The target is an FH2 domain-containing protein from bacteria, and the sequence here may be just one domain of it. Its binding site is a mostly helical surface, with a hydrophobic stretch bordered by polar and charged side chains.

Target sequence: MHSFTELVNRCAIFTLKTLSDTNERTIEALQTNGATSLVKTLQMIQLQKVILAVGMFSIFEANLQEGLDCTDGFGEAKKILDNEGKTDLKECFDNLILAINVLKHGRGRSYDTLIAKANTLPFRIKLPDEFFFSEGDVSEVSTLIEVNDMFVQHCGKVINDVSRAIRQIRPEFI

The starting binder is a 64-residue minibinder that lays two helices against this surface.

Starting sequence: NMTKEEEKEKILDEIIKIAFEILELDKELSSSGGNGSSSKELLAKIQVLFFKLAQKTEEFVKLQ

This is the structural model for those sequences.
């Protein structure tokens, strides 16, 4: 039986495939059709990718807090990674936690922290002087983090890696 | 009588509305703290909305 964390991530990846196929078809249709519904479809797809990433982390946080019997699941997971000497994984995990915070709350401490190391991140963050030329409706889903398929897949991989690391010392963790 | 295009736009609007509702509930979940019964209720609501979102997305794709 796969862990609950693995099942959640598999569901997210299947959904991502449907979104990706729809995105390609929509871009293709836009080559010969300027309908506003096609632009809105791209916005909807982008919004769903953001929701998948945010949701994956919210579910994992809840699992950590229940499984580790704590009130700060992410904090406790990072302590475990430190104690196991998994410094690279901890840094990847922390950077994604910050990215999720930016997706939910916009500019602030998490954004400032990520900007300071933007050139080392495996995902793109919008720099303060960058311009987005988007229609007004696009601004509602415009984000400071570029959420593409690779970002969502990276979220899933890191969550799975952290989950496995925890199970090495707590085999009952799901 | 709605046209196919009008139906697609209505479903698209519904999907976007559900997605924003999930984000708002997620923000509420983060601020509630701990694993109290309120947090479990919020998570259950979010899960129901993900199912509804998936259903509406399937309806949209079928009209494409």

All structures and outcomes here are a model's predictions, and none has been verified by experiment. Each mutant is built from, and compared with, the best design so far, called the parent. Changes always refer to binder residues.

## Positions 19 and 60

Suppose A19→E and F60→Y were present. Would this design become a poorer binder? Yes, it is predicted to be poorer, and the parent stays.

A19, in the first helix, rests against target L47. Glutamate reaches further and hydrogen-bonds to target Q48, but puts a charge among the hydrophobic M44, L47 and I51, which may cost more than the bond repays. In the second helix, Y60 keeps phenylalanine's contacts with target T41 and M44 and adds a hydrogen bond to T41.

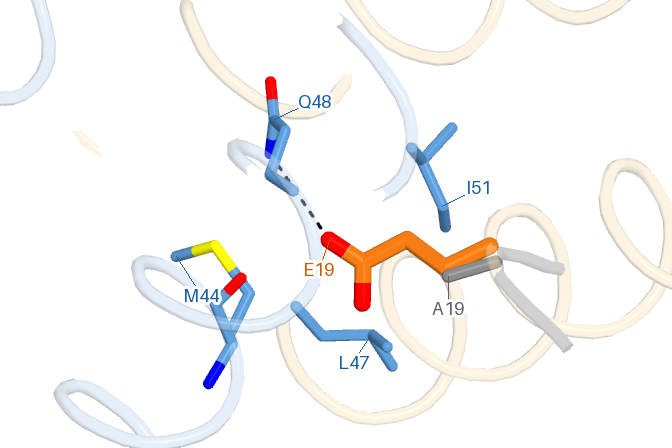
A19→E beside target M44, L47, Q48 and I51, with the old side chain gray, the new one orange and target residues blue. Here and below, any dashes link polar atoms that lie close in one sampled model; the text follows the consensus of the predictions, so the two can differ.

## Positions 20 and 22

After F20→G and I22→M, how well does this binder bind? Probably far less well, since the model can no longer place it reliably. Neither change is kept.

In the parent, F20 covers target L47 and I22 meets target I51. Glycine removes the ring and tends to destabilize helices, while methionine is more flexible than isoleucine. Either could loosen the fit.

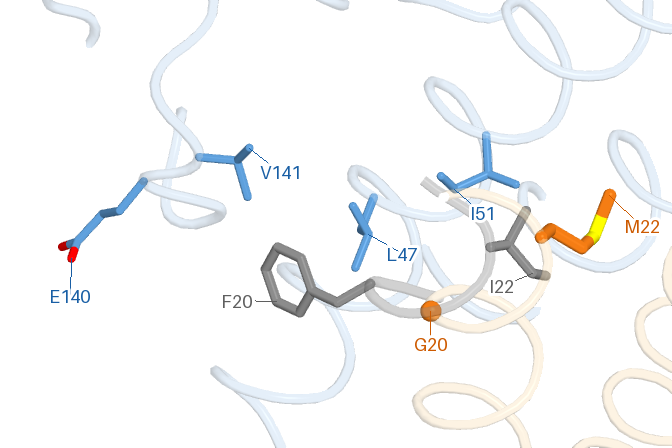
F20→G and I22→M with target L47, I51, E140 and V141.

## Positions 12 and 33

Are L12→V and G33→R together expected to enhance or reduce affinity? They are expected to enhance it, and this mutant becomes the parent.

The smaller V12 gives up target T41 but still touches K40 and M44. In the binder's loop, where glycine makes no lasting contact, R33 forms a salt bridge with target E61 and leans on T71. Binder I15, A19 and F60 also pick up target Q48, I51 and T22, respectively. The new charge pair is a plausible source of the gain, though the valine may contribute.

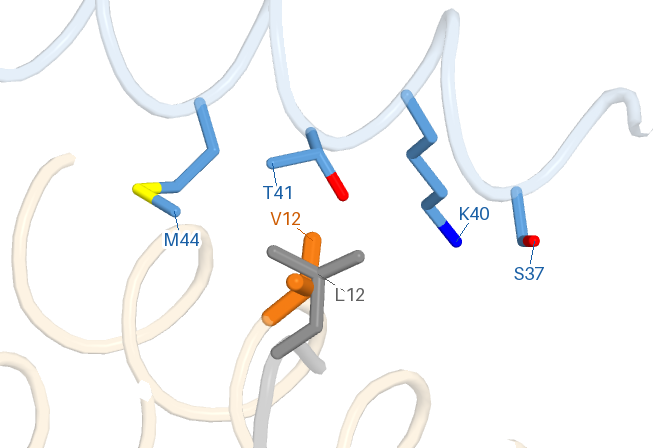
L12→V beside target S37, K40, T41 and M44.

## Positions 13 and 23

Is binding enhanced by D13→E with L23→E? No, it is predicted to be greatly diminished, with no dependable bound arrangement. The parent stands.

D13 forms a salt bridge with target K40, which glutamate could in principle preserve. L23 lies on target I51 and V54, where a carboxylate would find no partner for its charge. That makes position 23 the likelier culprit, although the changes are not separated.

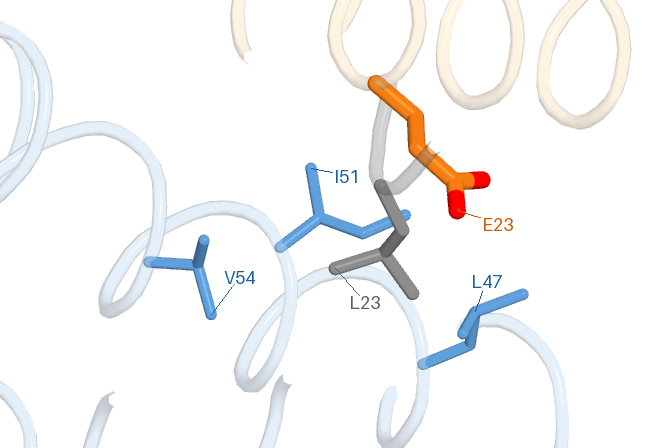
L23→E beside target L47, I51 and V54.

## Positions 53 and 60

Do L53→M and F60→L cost us anything? Yes, a great deal of predicted binding is lost, so both are dropped.

L53, in the second helix, contacts target Q48 and I51, and methionine retains only Q48. F60 sits against target T22 and T41, which leucine merely grazes. Binder L23 also loses target V54, while binder Q47 and F50 gain target F4 and L52. Hydrophobicity alone seems insufficient here, and shape and reach probably matter too.

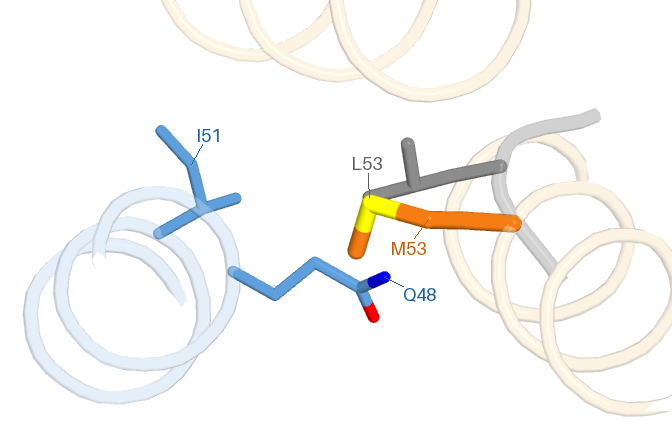
L53→M beside target Q48 and I51.

## Positions 57 and 60

What is the expected affinity change for T57→S with F60→H? A decrease, which leaves the parent in place.

Serine keeps threonine's hydrogen bond to target Q48, though it lacks the methyl group. Histidine, smaller and more polar than phenylalanine, only brushes target T22, T41 and M44. The contacts point toward position 60, without clearing the serine.

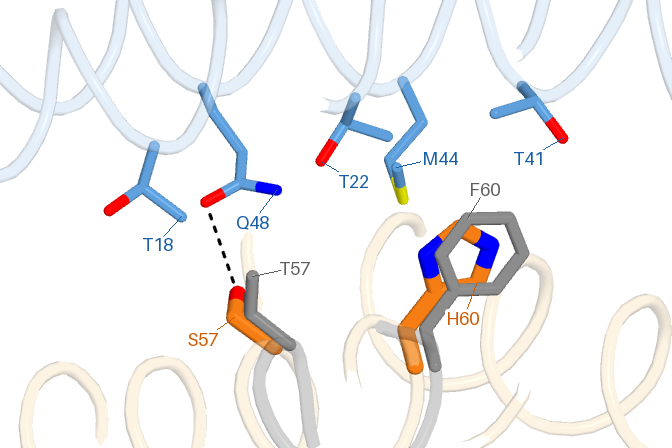
T57→S and F60→H with target T18, T22, T41, M44 and Q48.

## Positions 13 and 23 again

Suppose the binder carried D13→W and L23→G. Would it bind more poorly? Yes, far more poorly in the prediction, which finds no trustworthy placement. Both changes are discarded.

Tryptophan cannot replace aspartate's salt bridge to target K40, and glycine leaves nothing to cover target I51 and V54. As with the glutamate pair, the damage could come from either position.

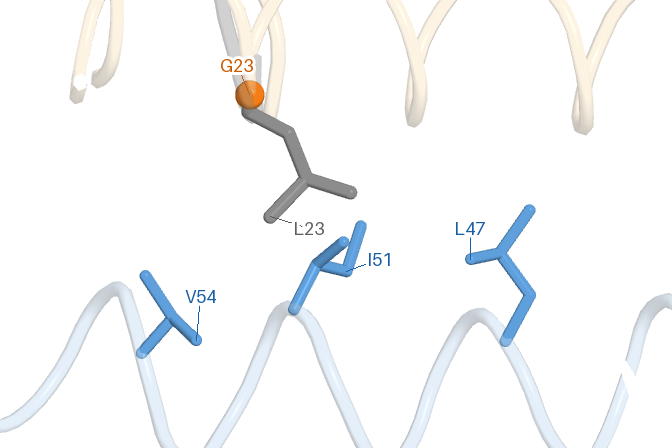
L23→G, laid onto the parent's pose, beside target L47, I51 and V54.

## Positions 12 and 15

How well does the binder hold the target after V12→H and I15→F? Probably much less well. Its position becomes uncertain, and the parent is retained.

V12 and I15 both touch target M44, with V12 also meeting K40 and I15 meeting Q48. Replacing these branched side chains with rings may crowd the surface around the methionine.

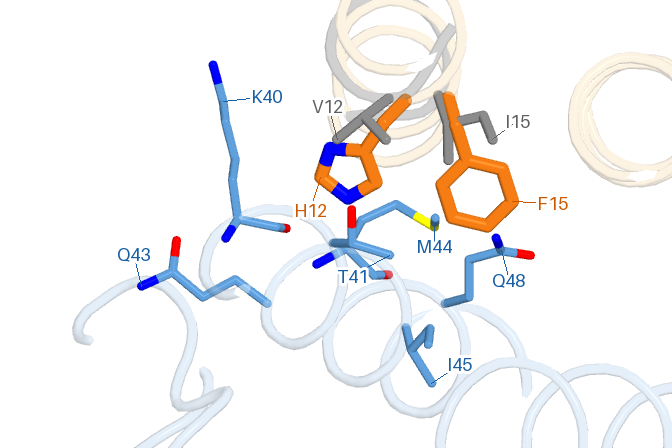
V12→H and I15→F, laid onto the parent's pose, with target K40, T41, Q43, M44, I45 and Q48.

## Positions 36 and 43

Should we expect G36→R with L43→V to raise or lower affinity? The model expects a rise, and this mutant is the new parent.

G36, in the second helix, has no steady partner. Arginine forms a salt bridge with target D69, lies along E66 and hydrogen-bonds to the backbone of Q65. V43 settles against target I59, which leucine only skims. Binder R33 also gains a salt bridge with target D72, though binder L23 and D26 lose target V54. Positive charge appears to suit this acidic edge, but the credit belongs to both changes together.

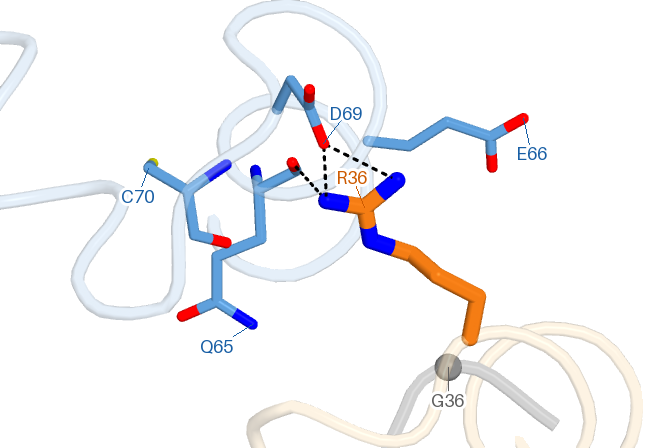
G36→R beside target Q65, E66, D69 and C70.

## Positions 40 and 60

Do K40→Y and F60→N enhance binding? No, modelled binding falls sharply and no convincing complex emerges. Neither carries forward.

The binder's own K40 pairs with target E66, a salt bridge that tyrosine cannot make. Asparagine is probably too short and polar to stand in for the ring against target T22 and T41. Widely separated contacts are thus put at risk together.

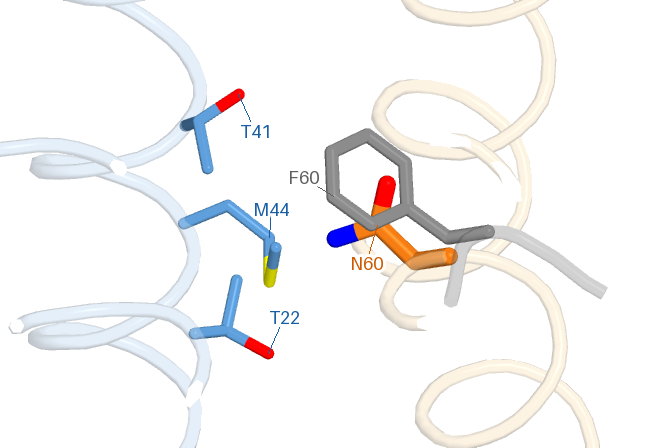
F60→N beside target T22, T41 and M44.

## Positions 26 and 40

Is there a cost to D26→V with K40→R? No, predicted binding improves, and the mutant takes over as parent.

D26, in the first helix, hydrogen-bonds to target S58 and forms a salt bridge with K104. Valine gives up both and instead nestles against V54 and S58. Binder R40 preserves the salt bridge to target E66, while R33 loses the one to D72. Extending the hydrophobic contact may be worth more than burying an aspartate, though the arginine could also be responsible.

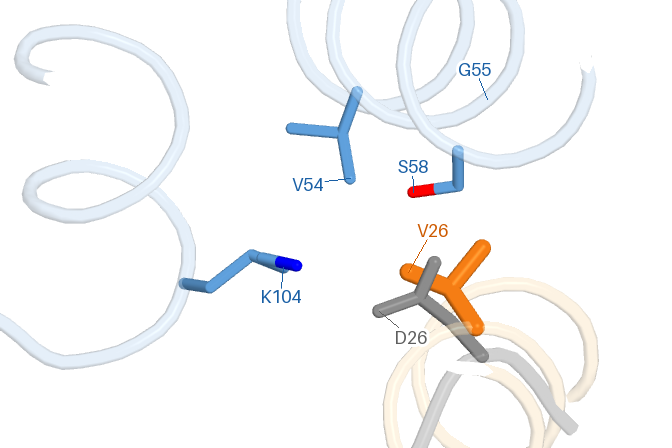
D26→V beside target V54, G55, S58 and K104.

## Positions 54 and 58

What affinity change should follow A54→F and E58→Q? None to speak of is predicted, so the parent remains.

Neither second-helix position has a steady target contact in the parent. F54 reaches target T15, and Q58 comes lightly against F14 and T18. These additions may be too peripheral to matter.

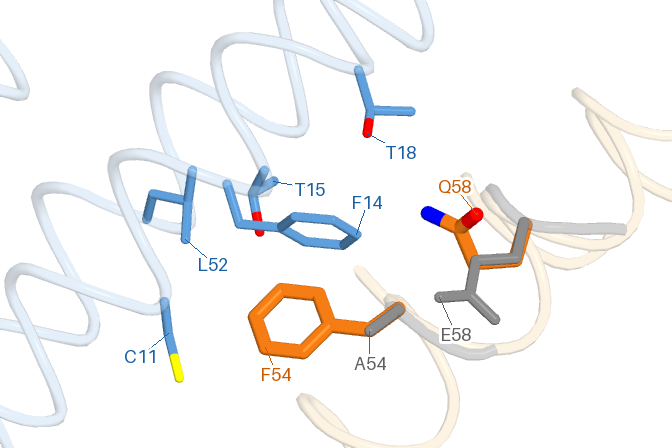
A54→F and E58→Q with target C11, F14, T15, T18 and L52.

## Positions 30 and 61

Suppose S30→D and V61→L were introduced. Would the binder be poorer? No, it is predicted to be about as good as before, and the parent is kept.

Aspartate turns serine's hydrogen bond with target K104 into a salt bridge, but also sits near the negative E61, so attraction and repulsion may cancel. L61 reaches target D21, T22 and R25, where valine only grazes T18 and T22. The contacts do not explain why this brings no gain.

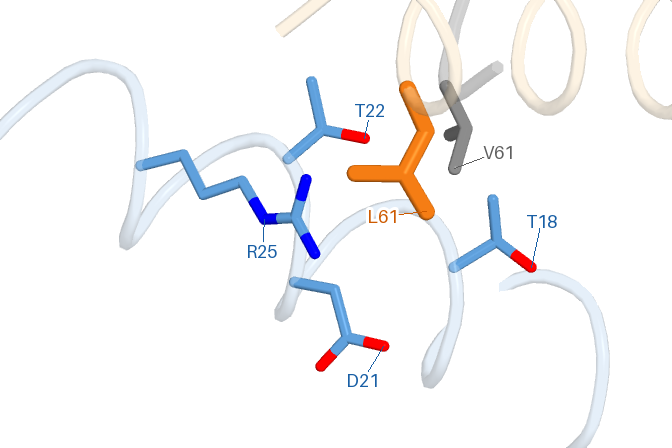
V61→L beside target T18, D21, T22 and R25.

## Positions 30 and 54

With S30→D and A54→F, how well does the design bind? Probably about as well as the parent, which stays.

D30 again lies between target K104 and E61. F54 now touches target L7, R10 and L52 instead of T15, while binder V26 loses target V54. The ring's shifting partners suggest that it has no well-defined pocket.

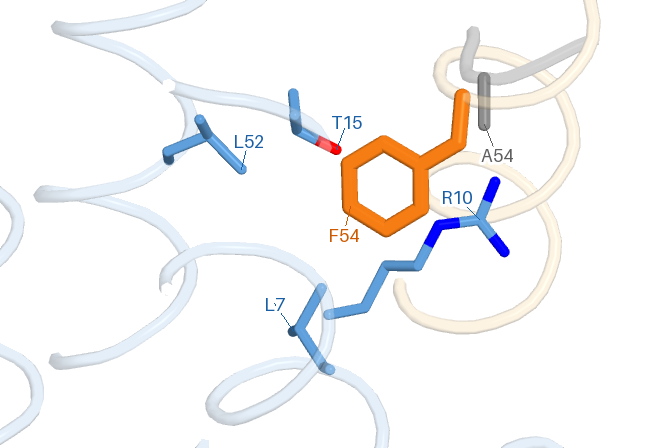
A54→F beside target L7, R10, T15 and L52.

## Positions 13 and 60

Is D13→E with F60→K expected to strengthen or weaken binding? It is expected to weaken it greatly, leaving the binder without a credible placement. The parent is unchanged.

Glutamate lengthens the partner of target K40, and lysine puts a flexible, charged chain where the ring meets target T22 and T41. Every mutant lacking F60 fares worse, which casts suspicion on the lysine, but the same holds for D13.

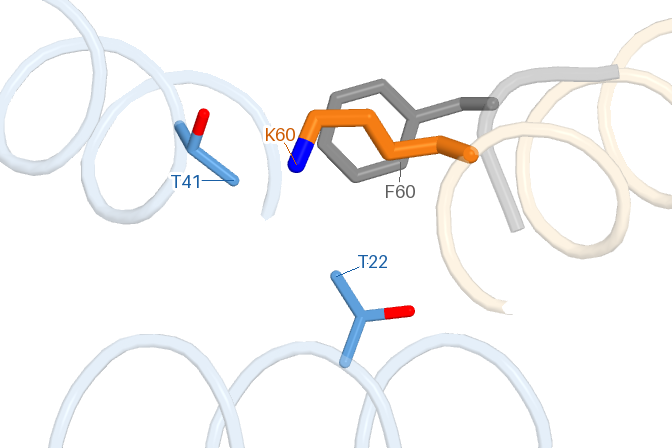
F60→K beside target T22 and T41.

## Positions 23 and 53

Is binding enhanced by L23→I and L53→N? No, the model has it diminished, and both changes are set aside.

I23 still touches target I51, although its branching is less comfortable in a helix. N53 trades leucine's packing against target Q48 for a hydrogen bond. Binder T57 and F60 gain target L19 and M44, but the lost nonpolar surface at position 53 may outweigh these additions.

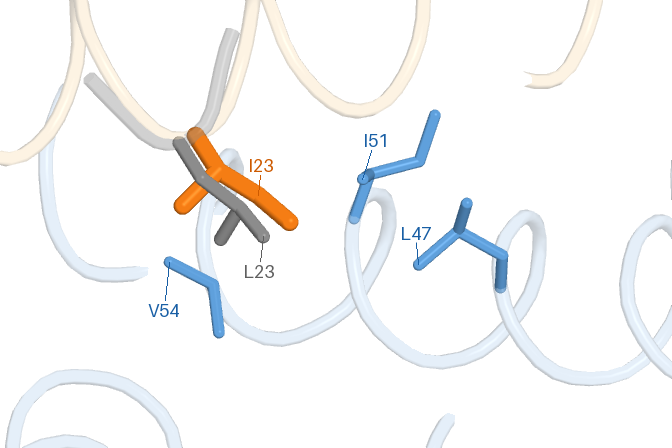
L23→I beside target L47, I51 and V54.

## Positions 9 and 27

Do E9→D and K27→I cost any binding? No, predicted binding holds without improving, so the parent stays.

In the first helix, E9 rests on target S37, whereas D9 forms a salt bridge with target K40. That lysine already pairs with binder D13, so another partner may add little. Position 27 hardly reaches target K104 with either side chain.

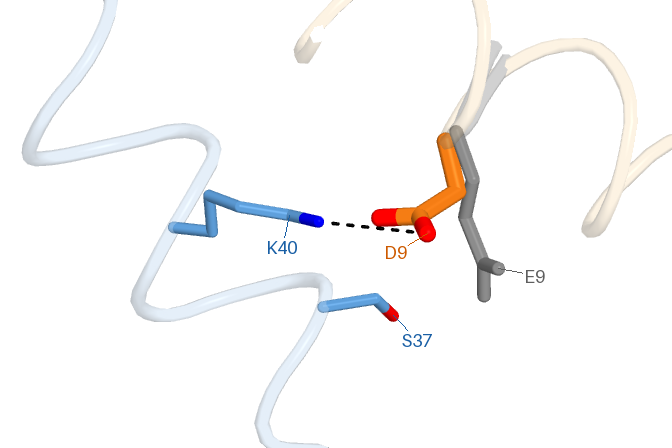
E9→D beside target S37 and K40.

## What this target wants

The best design comes from the D26→V and K40→R mutant, and also carries L12→V, G33→R, G36→R and L43→V. It is predicted to bind far better than the starting design.

Final sequence: NMTKEEEKEKIVDEIIKIAFEILELVKELSSSRGNRSSSRELVAKIQVLFFKLAQKTEEFVKLQ

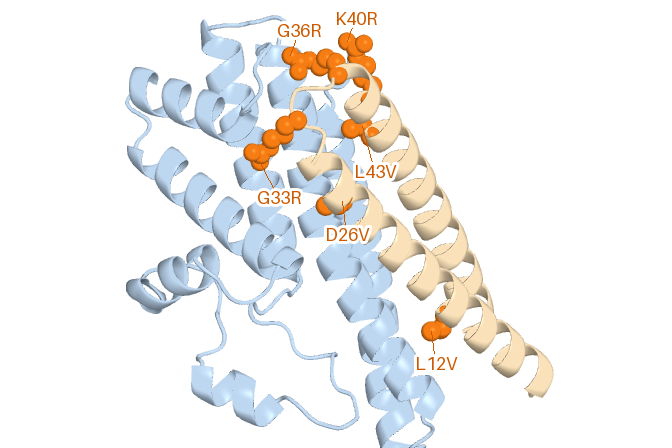
The final complex, with the target pale blue, the binder pale orange and side chains that differ from the start as orange spheres.

The predictions favor a hydrophobic first-helix face along target M44, L47, I51 and V54. It is built from binder V12, I15, I16, A19, F20, I22, L23 and V26, with modest side chains at 12, 15 and 19. From the second helix, F50 covers target I51, L52 and G55, L53 and T57 meet Q48, and F60 lies on T22 and T41. Among the residues tried at position 60, phenylalanine does best.

Around this core, the predictions favor complementary charges. Binder arginines at 33, 36 and 40 face target E61, D69 and E66, respectively, and binder D13 faces target K40. Binder S30 adds a hydrogen bond to target K104.

They disfavor charges at 19 or 23, glycine at 20 or 23, rings at 12 and 15, and replacing D13, L53 or F60. Extra contacts at the rim bring no clear benefit. Because every mutant carries a pair of changes, the preference at any single position remains an inference.